# Fitting a minibinder to an Lrp-family regulator

How can a small helical protein cover greasy side chains without stranding the polar groups between them? This site on an Lrp-family DNA-binding transcriptional regulator from a Chloroflexota bacterium mixes methionines and valines with charged residues and exposed backbone. The structures and binding effects described here are model predictions, and experiments might show something different.

Target sequence: MEKILRALERDARLTPAEIAAETGRSEGEVRALIAEAEERRLILGYGAKVNWEAAGELRVYALIEMKVRPKENVGYKAIADRVSRFDPVRTCYFMSGEYDLAVIVEGGSMHEVSDFVGEKLATLPGVESTVTHVIMRRHKEAGVMLEAAPDVDRQAVVL

Starting binder: SEEEKLAEYRRLQAETRQLYEDWKNDRISPEEGDARYEDIKRRQDEVGIGEGASELQNLLTKAAAVRAKKRAEEARRQ

Predicted complex (target, then binder):
């Protein structure tokens, strides 16, 4: 199971035959294990990792620090779940430290992000405060490099 | 240029602080507040991402919260 999950996490377009060759299992076993993984929600879904800026579409991202004050009948989980249901929210983490939630928001413009945070997040019951950090550039996300490699003549890493 | 972009961000930050105070303290009409808010948002989009964007976003978030609160209050009076 683990080797199959790792292969698909690396490249979800791998065929069962290719995974079988890589893992030393039969194709039939691979198909069955993939079906089981989907049923058990070990695999949560499939999607392309798209560089929208390279495709010519503006995307704005922001990291939102949220402080939450739990109240009677409204705990951290309930607030995090509500935040997570907003379509602009790409990521929501429960944090240790000075703030409670780290939230990544996506919008089509700068004003869409500020309107969403101010009108939808900052006004939620139990939200004490928000701090917005505009993401100027995403270098790597979900294990994928978003910046193109340097030109092929040579690659120099200066540290 | 990055210097021009930063200068525009500083102007927008100052204008948004003033808008927030004027709205919060009822010193402007709803129509004037909306016009200033929309102008600041349009100019923010024209400047794009750069240094100073986070501070402007936080100021706009505070202004948006005031706008939302006042719209909710107006709806209840009807």
């Amino acid at each position: 199971m683990e080797k199959i999950l790792r292969a698909l996490e690396r490249d979800a377009r791998l065929t069962p035959a290719e995974i079988a060759a890589e893992t030393g299992r039969s194709e039939g076993e691979v198909r069955a294990l993939i079906a089981e993984a989907e049923e058990r929600r070990l695999i949560l879904g499939y999607g392309a990792k798209v560089n929208w800026e390279a495709a010519g579409e503006l995307r704005v991202y922001a990291l939102i620090e949220m402080k939450v004050r739990p109240k009677e009948n409204v705990g951290y989980k309930a607030i995090a779940d509500r935040v997570s249901r907003f379509d602009p929210v790409r990521t929501c983490y429960f944090m240790s430290g000075e703030y409670d939630l780290a939230v990544i928001v996506e919008g089509g413009s700068m004003h869409e992000v500020s309107d969403f945070v101010g009108e939808k997040l900052a006004t939620l019951p139990g939200v004490e405060s928000t701090v917005t950090h505009v993401i100027m550039r995403r270098h790597k996300e979900a294990g994928v490099m978003l910046e193109a490699a340097p030109d092929v003549d040579r690659q120099a890493v200066v540290l | 240029s990055e210097e021009e972009k930063l200068a525009e961000y500083r102007r927008l930050q100052a204008e948004t602080r003033q808008l927030y105070e004027d709205w919060k303290n009822d010193r402007i009409s709803p129509e004037e507040g909306d016009a200033r808010y929309e102008d600041i948002k349009r100019r923010q989009d024209e400047v794009g991402i750069g240094e100073g964007a986070s501070e402007l976003q936080n100021l706009l978030t505070k202004a948006a919260a005031v706008r939302a609160k006042k719209r909710a209050e107006e709806a209840r009076r009807q």

Each round makes one or more swaps in the baseline, the best design so far. Target residues are identified as such, and all others belong to the three-helix binder.

## Round 1

Ile49, in a loop, rests against target Val134 and Met136. What does Ile49→Leu do?

The calculation favors it, and it enters the baseline. Leu49 touches target Met110 and Met136, while Arg67 gains a salt bridge to target Glu119. Moving the side chain's branch outward may suit the space between the methionines.

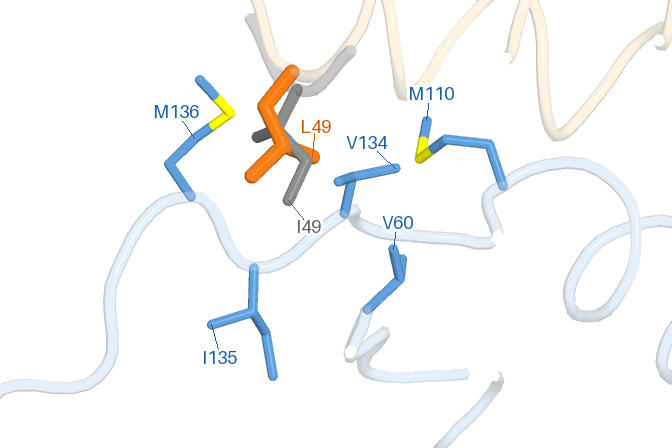
Ile49→Leu near target Met110, Val134 and Met136, with the old side chain gray, the new one orange and target residues blue. In every panel, a dashed line is a polar contact in that particular model; the text goes by what most predictions agree on, which may be fewer bonds.

## Round 2

Tyr37 hydrogen-bonds to target Asp115, Gln44 touches target Met110, and Ala53 meets target Val134. How do Tyr37→Asn, Gln44→Leu and Ala53→Leu fare together?

They are strongly disfavored, and no reliable binding arrangement emerges. Asparagine may fall short of the aspartate, or leucine may overfill alanine's space.

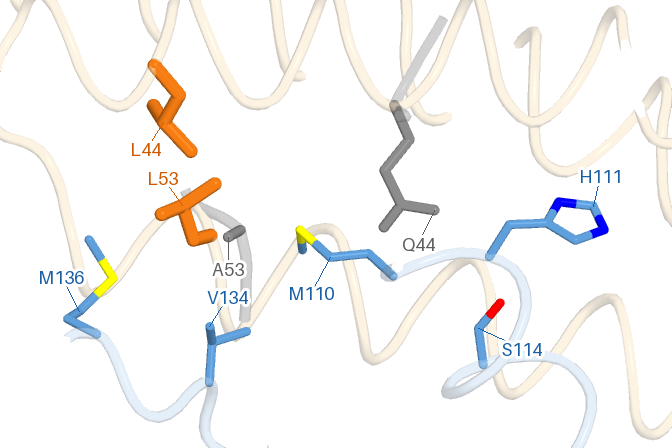
Ala53→Leu and Gln44→Leu near target Met110, Val134 and Met136.

## Round 3

Consider Pro30→Asp, Leu49→Ile and Gln57→Leu. Pro30 has no lasting contact, and Leu49 touches the target methionines. Gln57, in helix 3, hydrogen-bonds to the backbone of target Met110 and Ser114 and also touches target Thr132 and Val134. What follows?

The calculation heavily disfavors the set and cannot place the binder with confidence. Undoing the first swap probably contributes, and Leu57 may give up hydrogen bonds without fitting well enough to compensate.

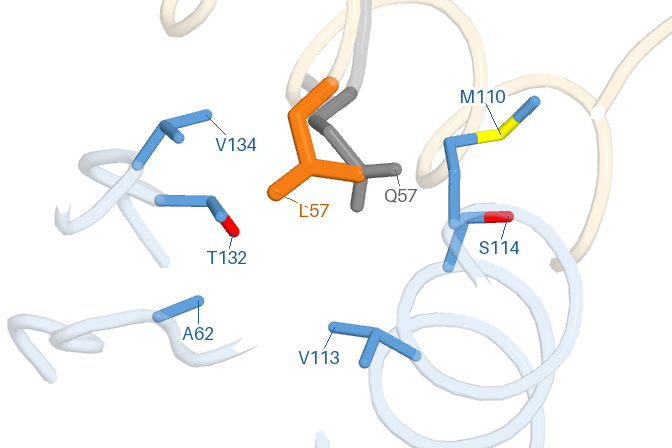
Gln57→Leu near target Met110, Ser114, Thr132 and Val134.

## Round 4

Lys41, in helix 2, lies against target His111 and forms a salt bridge with target Asp115. What if Lys41→Val accompanies Pro30→Asp, at a position without steady contact?

This pair is favored and carried forward. Val41 still touches target His111, Asp45 loses its contact with that histidine, and Asp30 finds no steady partner. The contacts alone do not explain the gain.

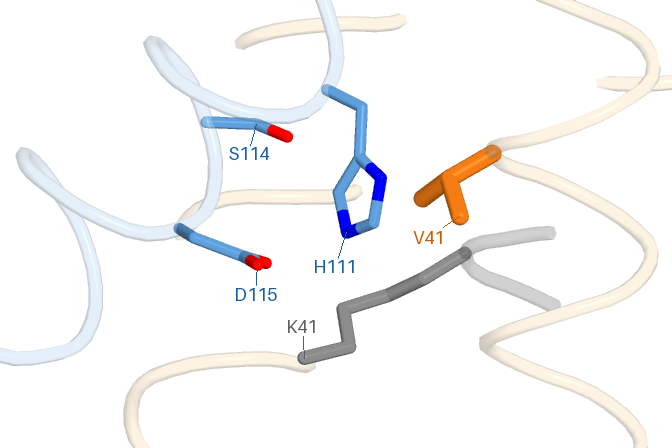
Lys41→Val near target His111 and Asp115.

## Round 5

Glu38 grazes target His111, loop residue Gly48 has no regular partner, and Leu60 leans on target Ser114. Where do Glu38→Lys, Gly48→Asn and Leu60→Val lead?

The result is strongly disfavored, with its placement uncertain. Valine is shorter than leucine and less suited to a helix, and the loop may need glycine's flexibility.

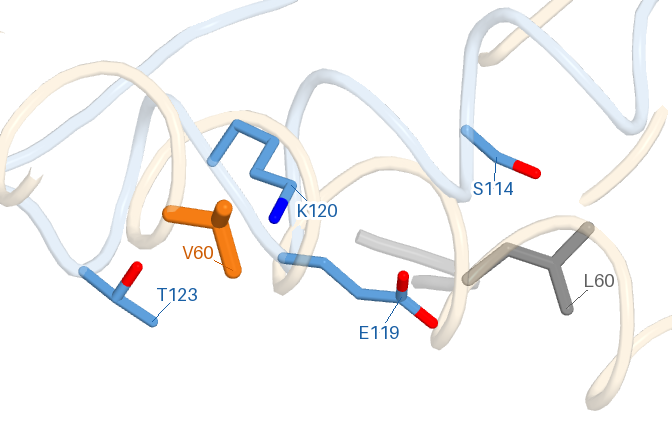
Leu60→Val near target Ser114 and Glu119, with the variant superimposed on the baseline pose.

## Round 6

Gln18, in helix 1, makes no sustained contact, while Leu60 meets target Ser114. How about Gln18→Lys with Leu60→Phe?

The calculation disfavors them by a wide margin and finds no dependable pose. An aromatic ring may be too bulky at position 60, though that swap is not tested alone.

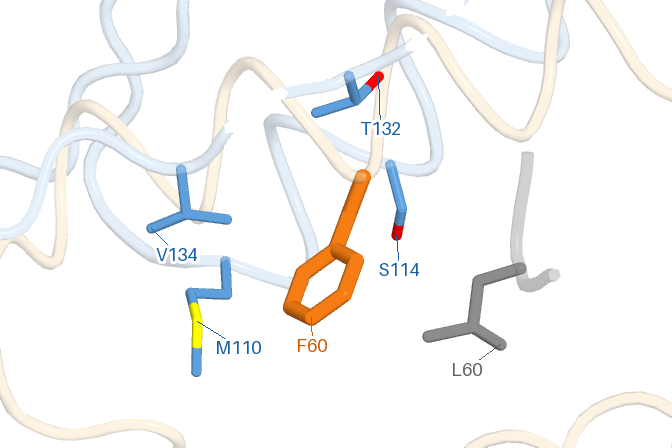
Leu60→Phe near target Met110 and Ser114, overlaid on the baseline pose.

## Round 7

Thr61, in helix 3, sits against target Val117 and Gly118. What comes of Thr61→Ile?

It is disfavored, so threonine stays. Ile61 keeps those contacts and adds target Ser114 and Thr132. Covering their hydroxyls with hydrocarbon may carry a cost in this pose, so more contact need not mean a better design.

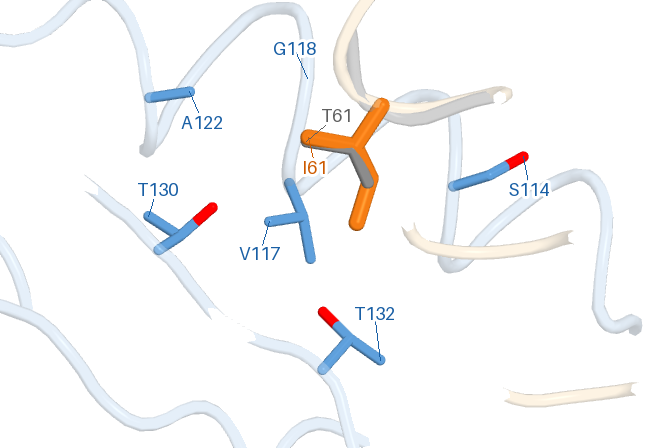
Thr61→Ile near target Ser114, Val117, Gly118 and Thr132.

## Round 8

Ala64, a turn farther along, faces target Gly118. How does Ala64→Lys compare?

The calculation disfavors it. Lys64 forms a salt bridge with target Glu119, but Arg67 loses its bridges to target Asp115 and Glu119, and Ala68 loses contact with that glutamate. The new charge appears to displace existing interactions.

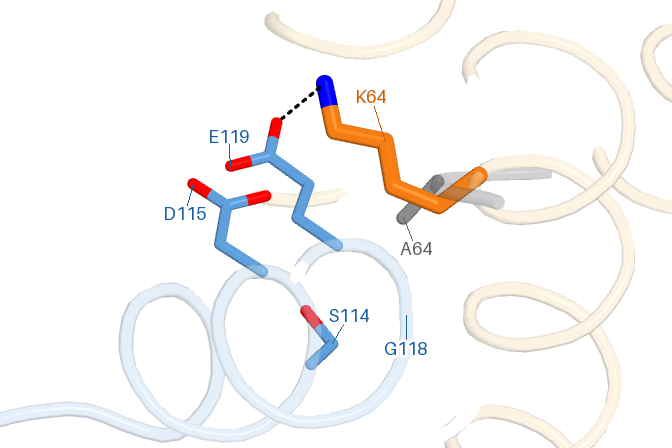
Ala64→Lys near target Asp115, Gly118 and Glu119.

## Round 9

Glu38 brushes target His111, Leu49 contacts target Met110 and Met136, and Arg67 pairs with target Asp115 and Glu119. What happens with Glu38→Gln, Leu49→Val and Arg67→Asp?

The combination is sharply disfavored and yields no convincing complex. Asp67 would probably be repelled by the target's acids, while valine may not reach the methionines.

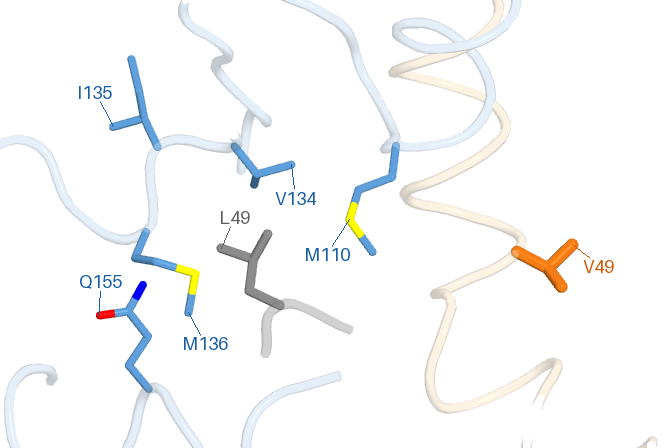
Leu49→Val near target Met110, Val134 and Met136, overlaid on the baseline pose.

## Round 10

Take Glu2→Asn, Ala64→Glu and Arg67→His. Glu2 lacks a steady contact, Ala64 meets target Gly118, and Arg67 bridges target Asp115 and Glu119. Which way does this go?

The calculation strongly disfavors it, leaving the pose unresolved. Adding an acid while removing a positive charge likely suits this acidic patch poorly.

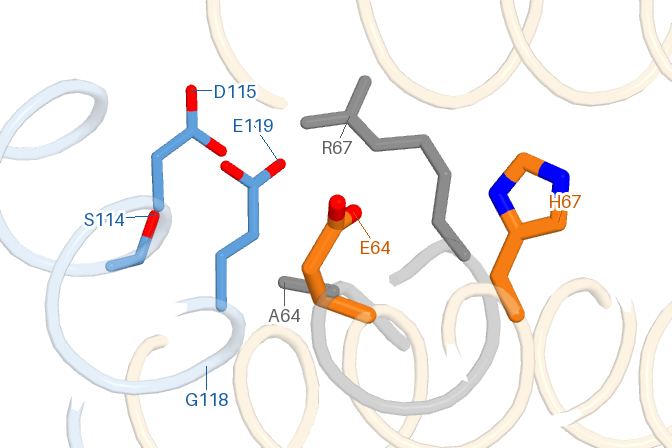
Ala64→Glu and Arg67→His near target Asp115, Gly118 and Glu119.

## Round 11

Gly33 has no stable contact, Gln57 bonds to the backbone of target Met110 and Ser114, and Thr61 touches target Val117 and Gly118. What do Gly33→Ala, Gln57→Met and Thr61→Ile produce?

The trio is favored and becomes the baseline. Met57 lies against target Val113, Ser114 and Val134, Ile61 covers target Ser114, Val117 and Thr132, and Ala33 just reaches target Met110.

The binder also shifts. Trp23 now meets target Met110 and His111, and Asp30 reaches that histidine, while Tyr37, Val41 and Gln44 give up their earlier contacts. Flexible methionine may fit where branched leucine could not, although no swap can be credited separately. Since Thr61→Ile alone is disfavored, its value may depend on its neighbors.

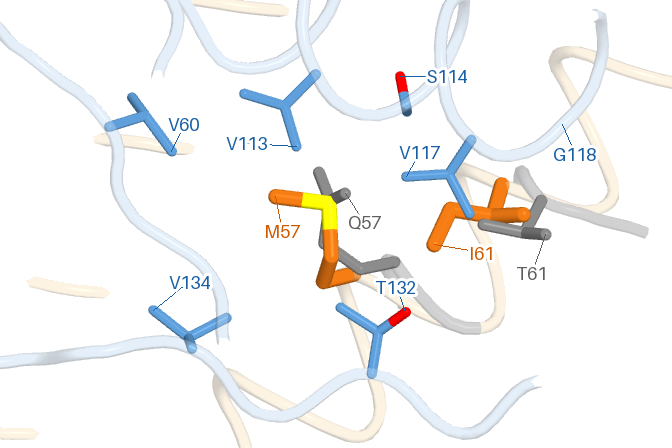
Gln57→Met and Thr61→Ile near target Val113, Ser114, Val117 and Val134.

## Round 12

Asp34 now hydrogen-bonds to both backbone and side chain of target His111, while Met57 and Ile61 cover target Ser114 and nearby valines. How do Asp34→Asn, Met57→Tyr and Ile61→Leu perform?

They are heavily disfavored, and the binder has no trustworthy placement. Neutral asparagine may accept hydrogen bonds less well, and tyrosine's rigid ring may crowd the interface.

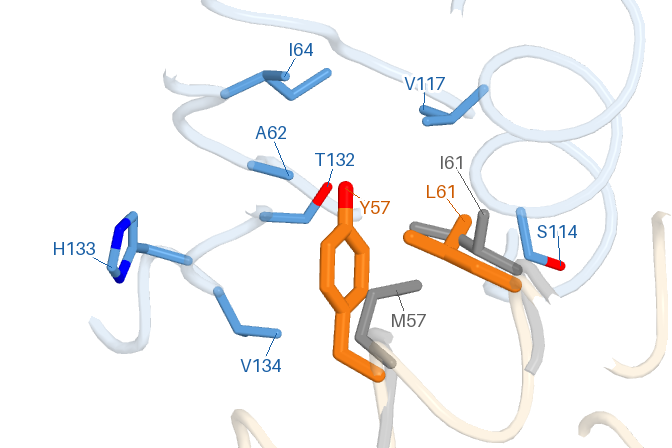
Met57→Tyr and Ile61→Leu near target Ser114, Val117 and Val134, overlaid on the baseline pose.

## Round 13

Glu38 touches target Leu58, Ser54 bonds to the backbone of target Val134, and Ile61 covers target Ser114, Val117 and Thr132. What about Glu38→Tyr, Ser54→Leu and Ile61→Glu?

The calculation strongly disfavors them. Tyr38 gains a hydrogen bond to the backbone of target Met110, and Glu61 gains one to target Thr132. However, Leu54 trades the backbone bond for contact with target His133, and Trp23, Asp45 and Ala53 lose some packing. Those losses, plus a charge beside target Val117, probably outweigh the additions.

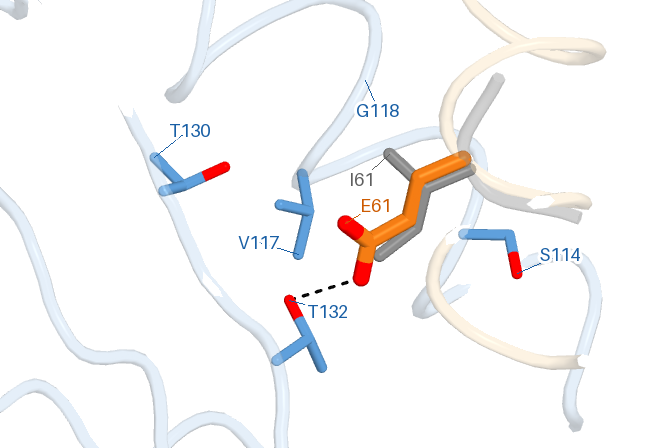
Ile61→Glu near target Ser114, Val117 and Thr132.

## Round 14

Glu74, late in helix 3, has no persistent target contact. Does Glu74→Ala matter?

It is neither clearly favored nor disfavored, so the baseline stands. Alanine also lacks a partner, as one would expect outside the interface.

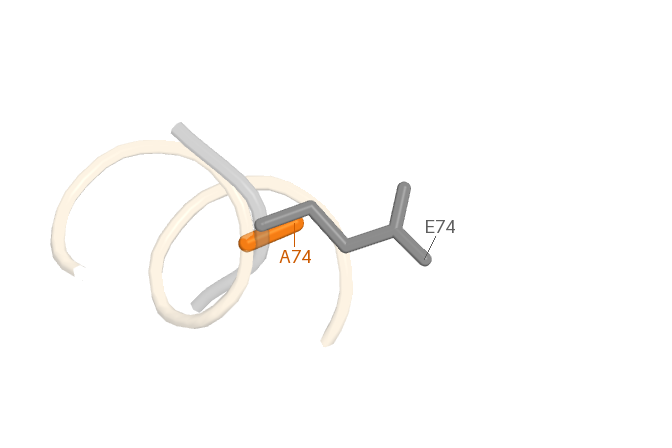
Glu74→Ala, with no target residue near enough to draw.

## Round 15

Tyr37 rests on target Met110, Asp45 touches target Met136 and pairs with target Arg137, and Ala68 meets target Glu119. What results from Tyr37→Arg, Asp45→Glu and Ala68→Ser?

This set is greatly disfavored. The binder moves, with Arg37 bonding to target His111 and Asp115, Glu45 only skimming target Ser109, and Ser68 staying on target Glu119. Val41, Gln44 and Leu56 gain contacts, but Trp23 and Asp30 lose theirs. The new salt bridge may come at the expense of a better overall arrangement.

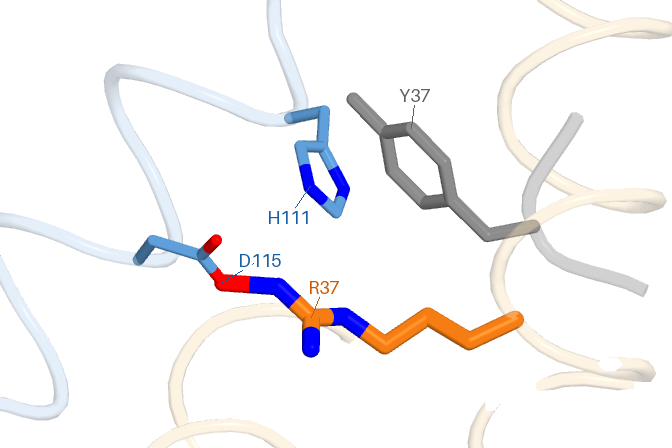
Tyr37→Arg near target His111 and Asp115, with the old binder superimposed on the new pose.

## Round 16

Asp34 hydrogen-bonds to target His111, and Leu60 now lies against target Met110. How do Asp34→Tyr and Leu60→Gln turn out?

The calculation sharply disfavors the pair and settles on no clear pose. Tyrosine probably cannot reproduce aspartate's compact bonding, and polar glutamine is a less natural partner for methionine.

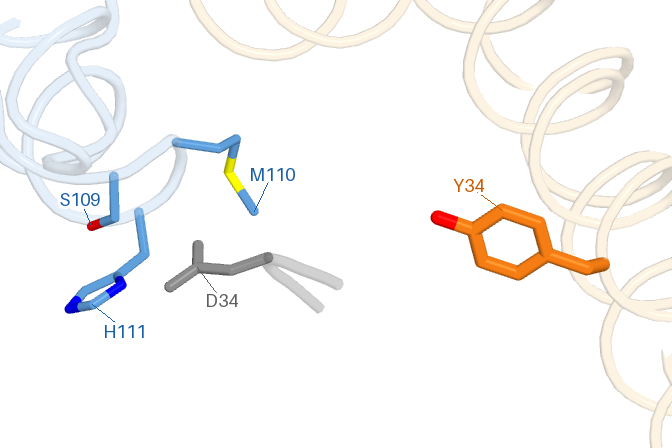
Asp34→Tyr near target Ser109, Met110 and His111, overlaid on the baseline pose.

## Round 17

Tyr9 in helix 1, Val47 in helix 2 and Gly50 at the start of helix 3 all lack steady target contacts. What is the effect of Tyr9→Ser, Val47→Leu and Gly50→Pro?

They are favored, and all are kept. Pro50 settles against target Met136, while Ser9 and Leu47 remain without partners. Proline may also steady the start of its helix, though the other swaps could contribute through the fold.

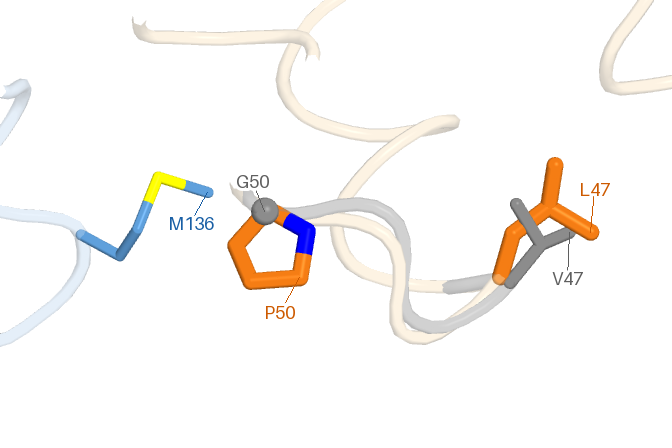
Gly50→Pro and Val47→Leu, shown with target Met136.

## Round 18

Asp34 bonds to target His111, Asp45 engages target Met136 and Arg137, and Ala53 nestles against target Val134 and Met136. What do Asp34→Pro, Asp45→Asn and Ala53→Leu bring?

They are strongly disfavored, with no credible pose. Proline removes the bonding carboxylate and may distort helix 2, asparagine cannot form the salt bridge, and leucine may again be too large.

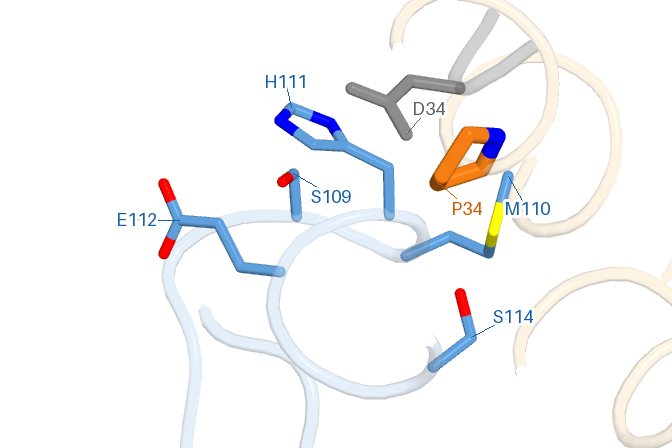
Asp34→Pro near target Met110 and His111, overlaid on the baseline pose.

## What this target wants

The best design is the baseline from round 17, which the calculation strongly favors over the start. It carries Tyr9→Ser, Pro30→Asp, Gly33→Ala, Lys41→Val, Val47→Leu, Ile49→Leu, Gly50→Pro, Gln57→Met and Thr61→Ile.

Final binder: SEEEKLAESRRLQAETRQLYEDWKNDRISDEEADARYEDIVRRQDELGLPEGASELMNLLIKAAAVRAKKRAEEARRQ

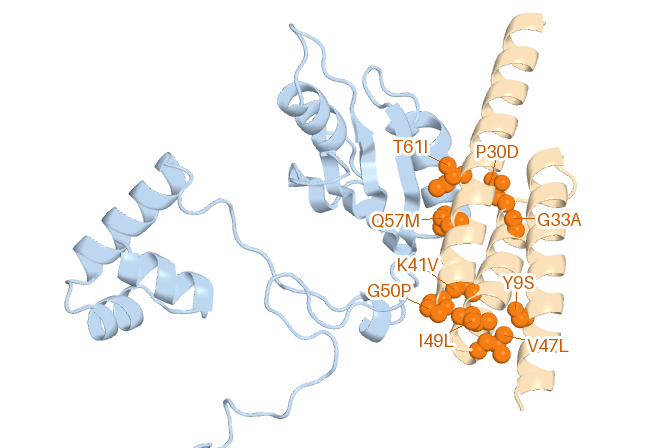
The final complex, with the target pale blue, the binder pale orange and side chains that differ from the start as orange spheres.

The predictions favor a nonpolar center of the right shape. Met57 and Ile61 together cover target Val113, Val117 and Val134. Trp23, Tyr37 and Leu60 gather around target Met110, while the smaller Val41, Pro50 and Ala53 meet target Met136.

Around that center, they favor well-placed polar partners: Asp34 for target His111, and Ser54 and Asn58 for the backbone of target Val134 and Thr132, respectively. Opposite charges finish the rim, with Asp45 facing target Arg137 and Arg71 facing target Glu119.

The predictions argue against lysine at binder position 64. On the less certain evidence of combined swaps, they also discourage acids at 61, 64 and 67, extra bulk at 53, leucine or tyrosine at 57, and replacing Asp34, Asp45 or Leu60. Avoid adding a hydrogen bond or salt bridge without checking which contacts it displaces.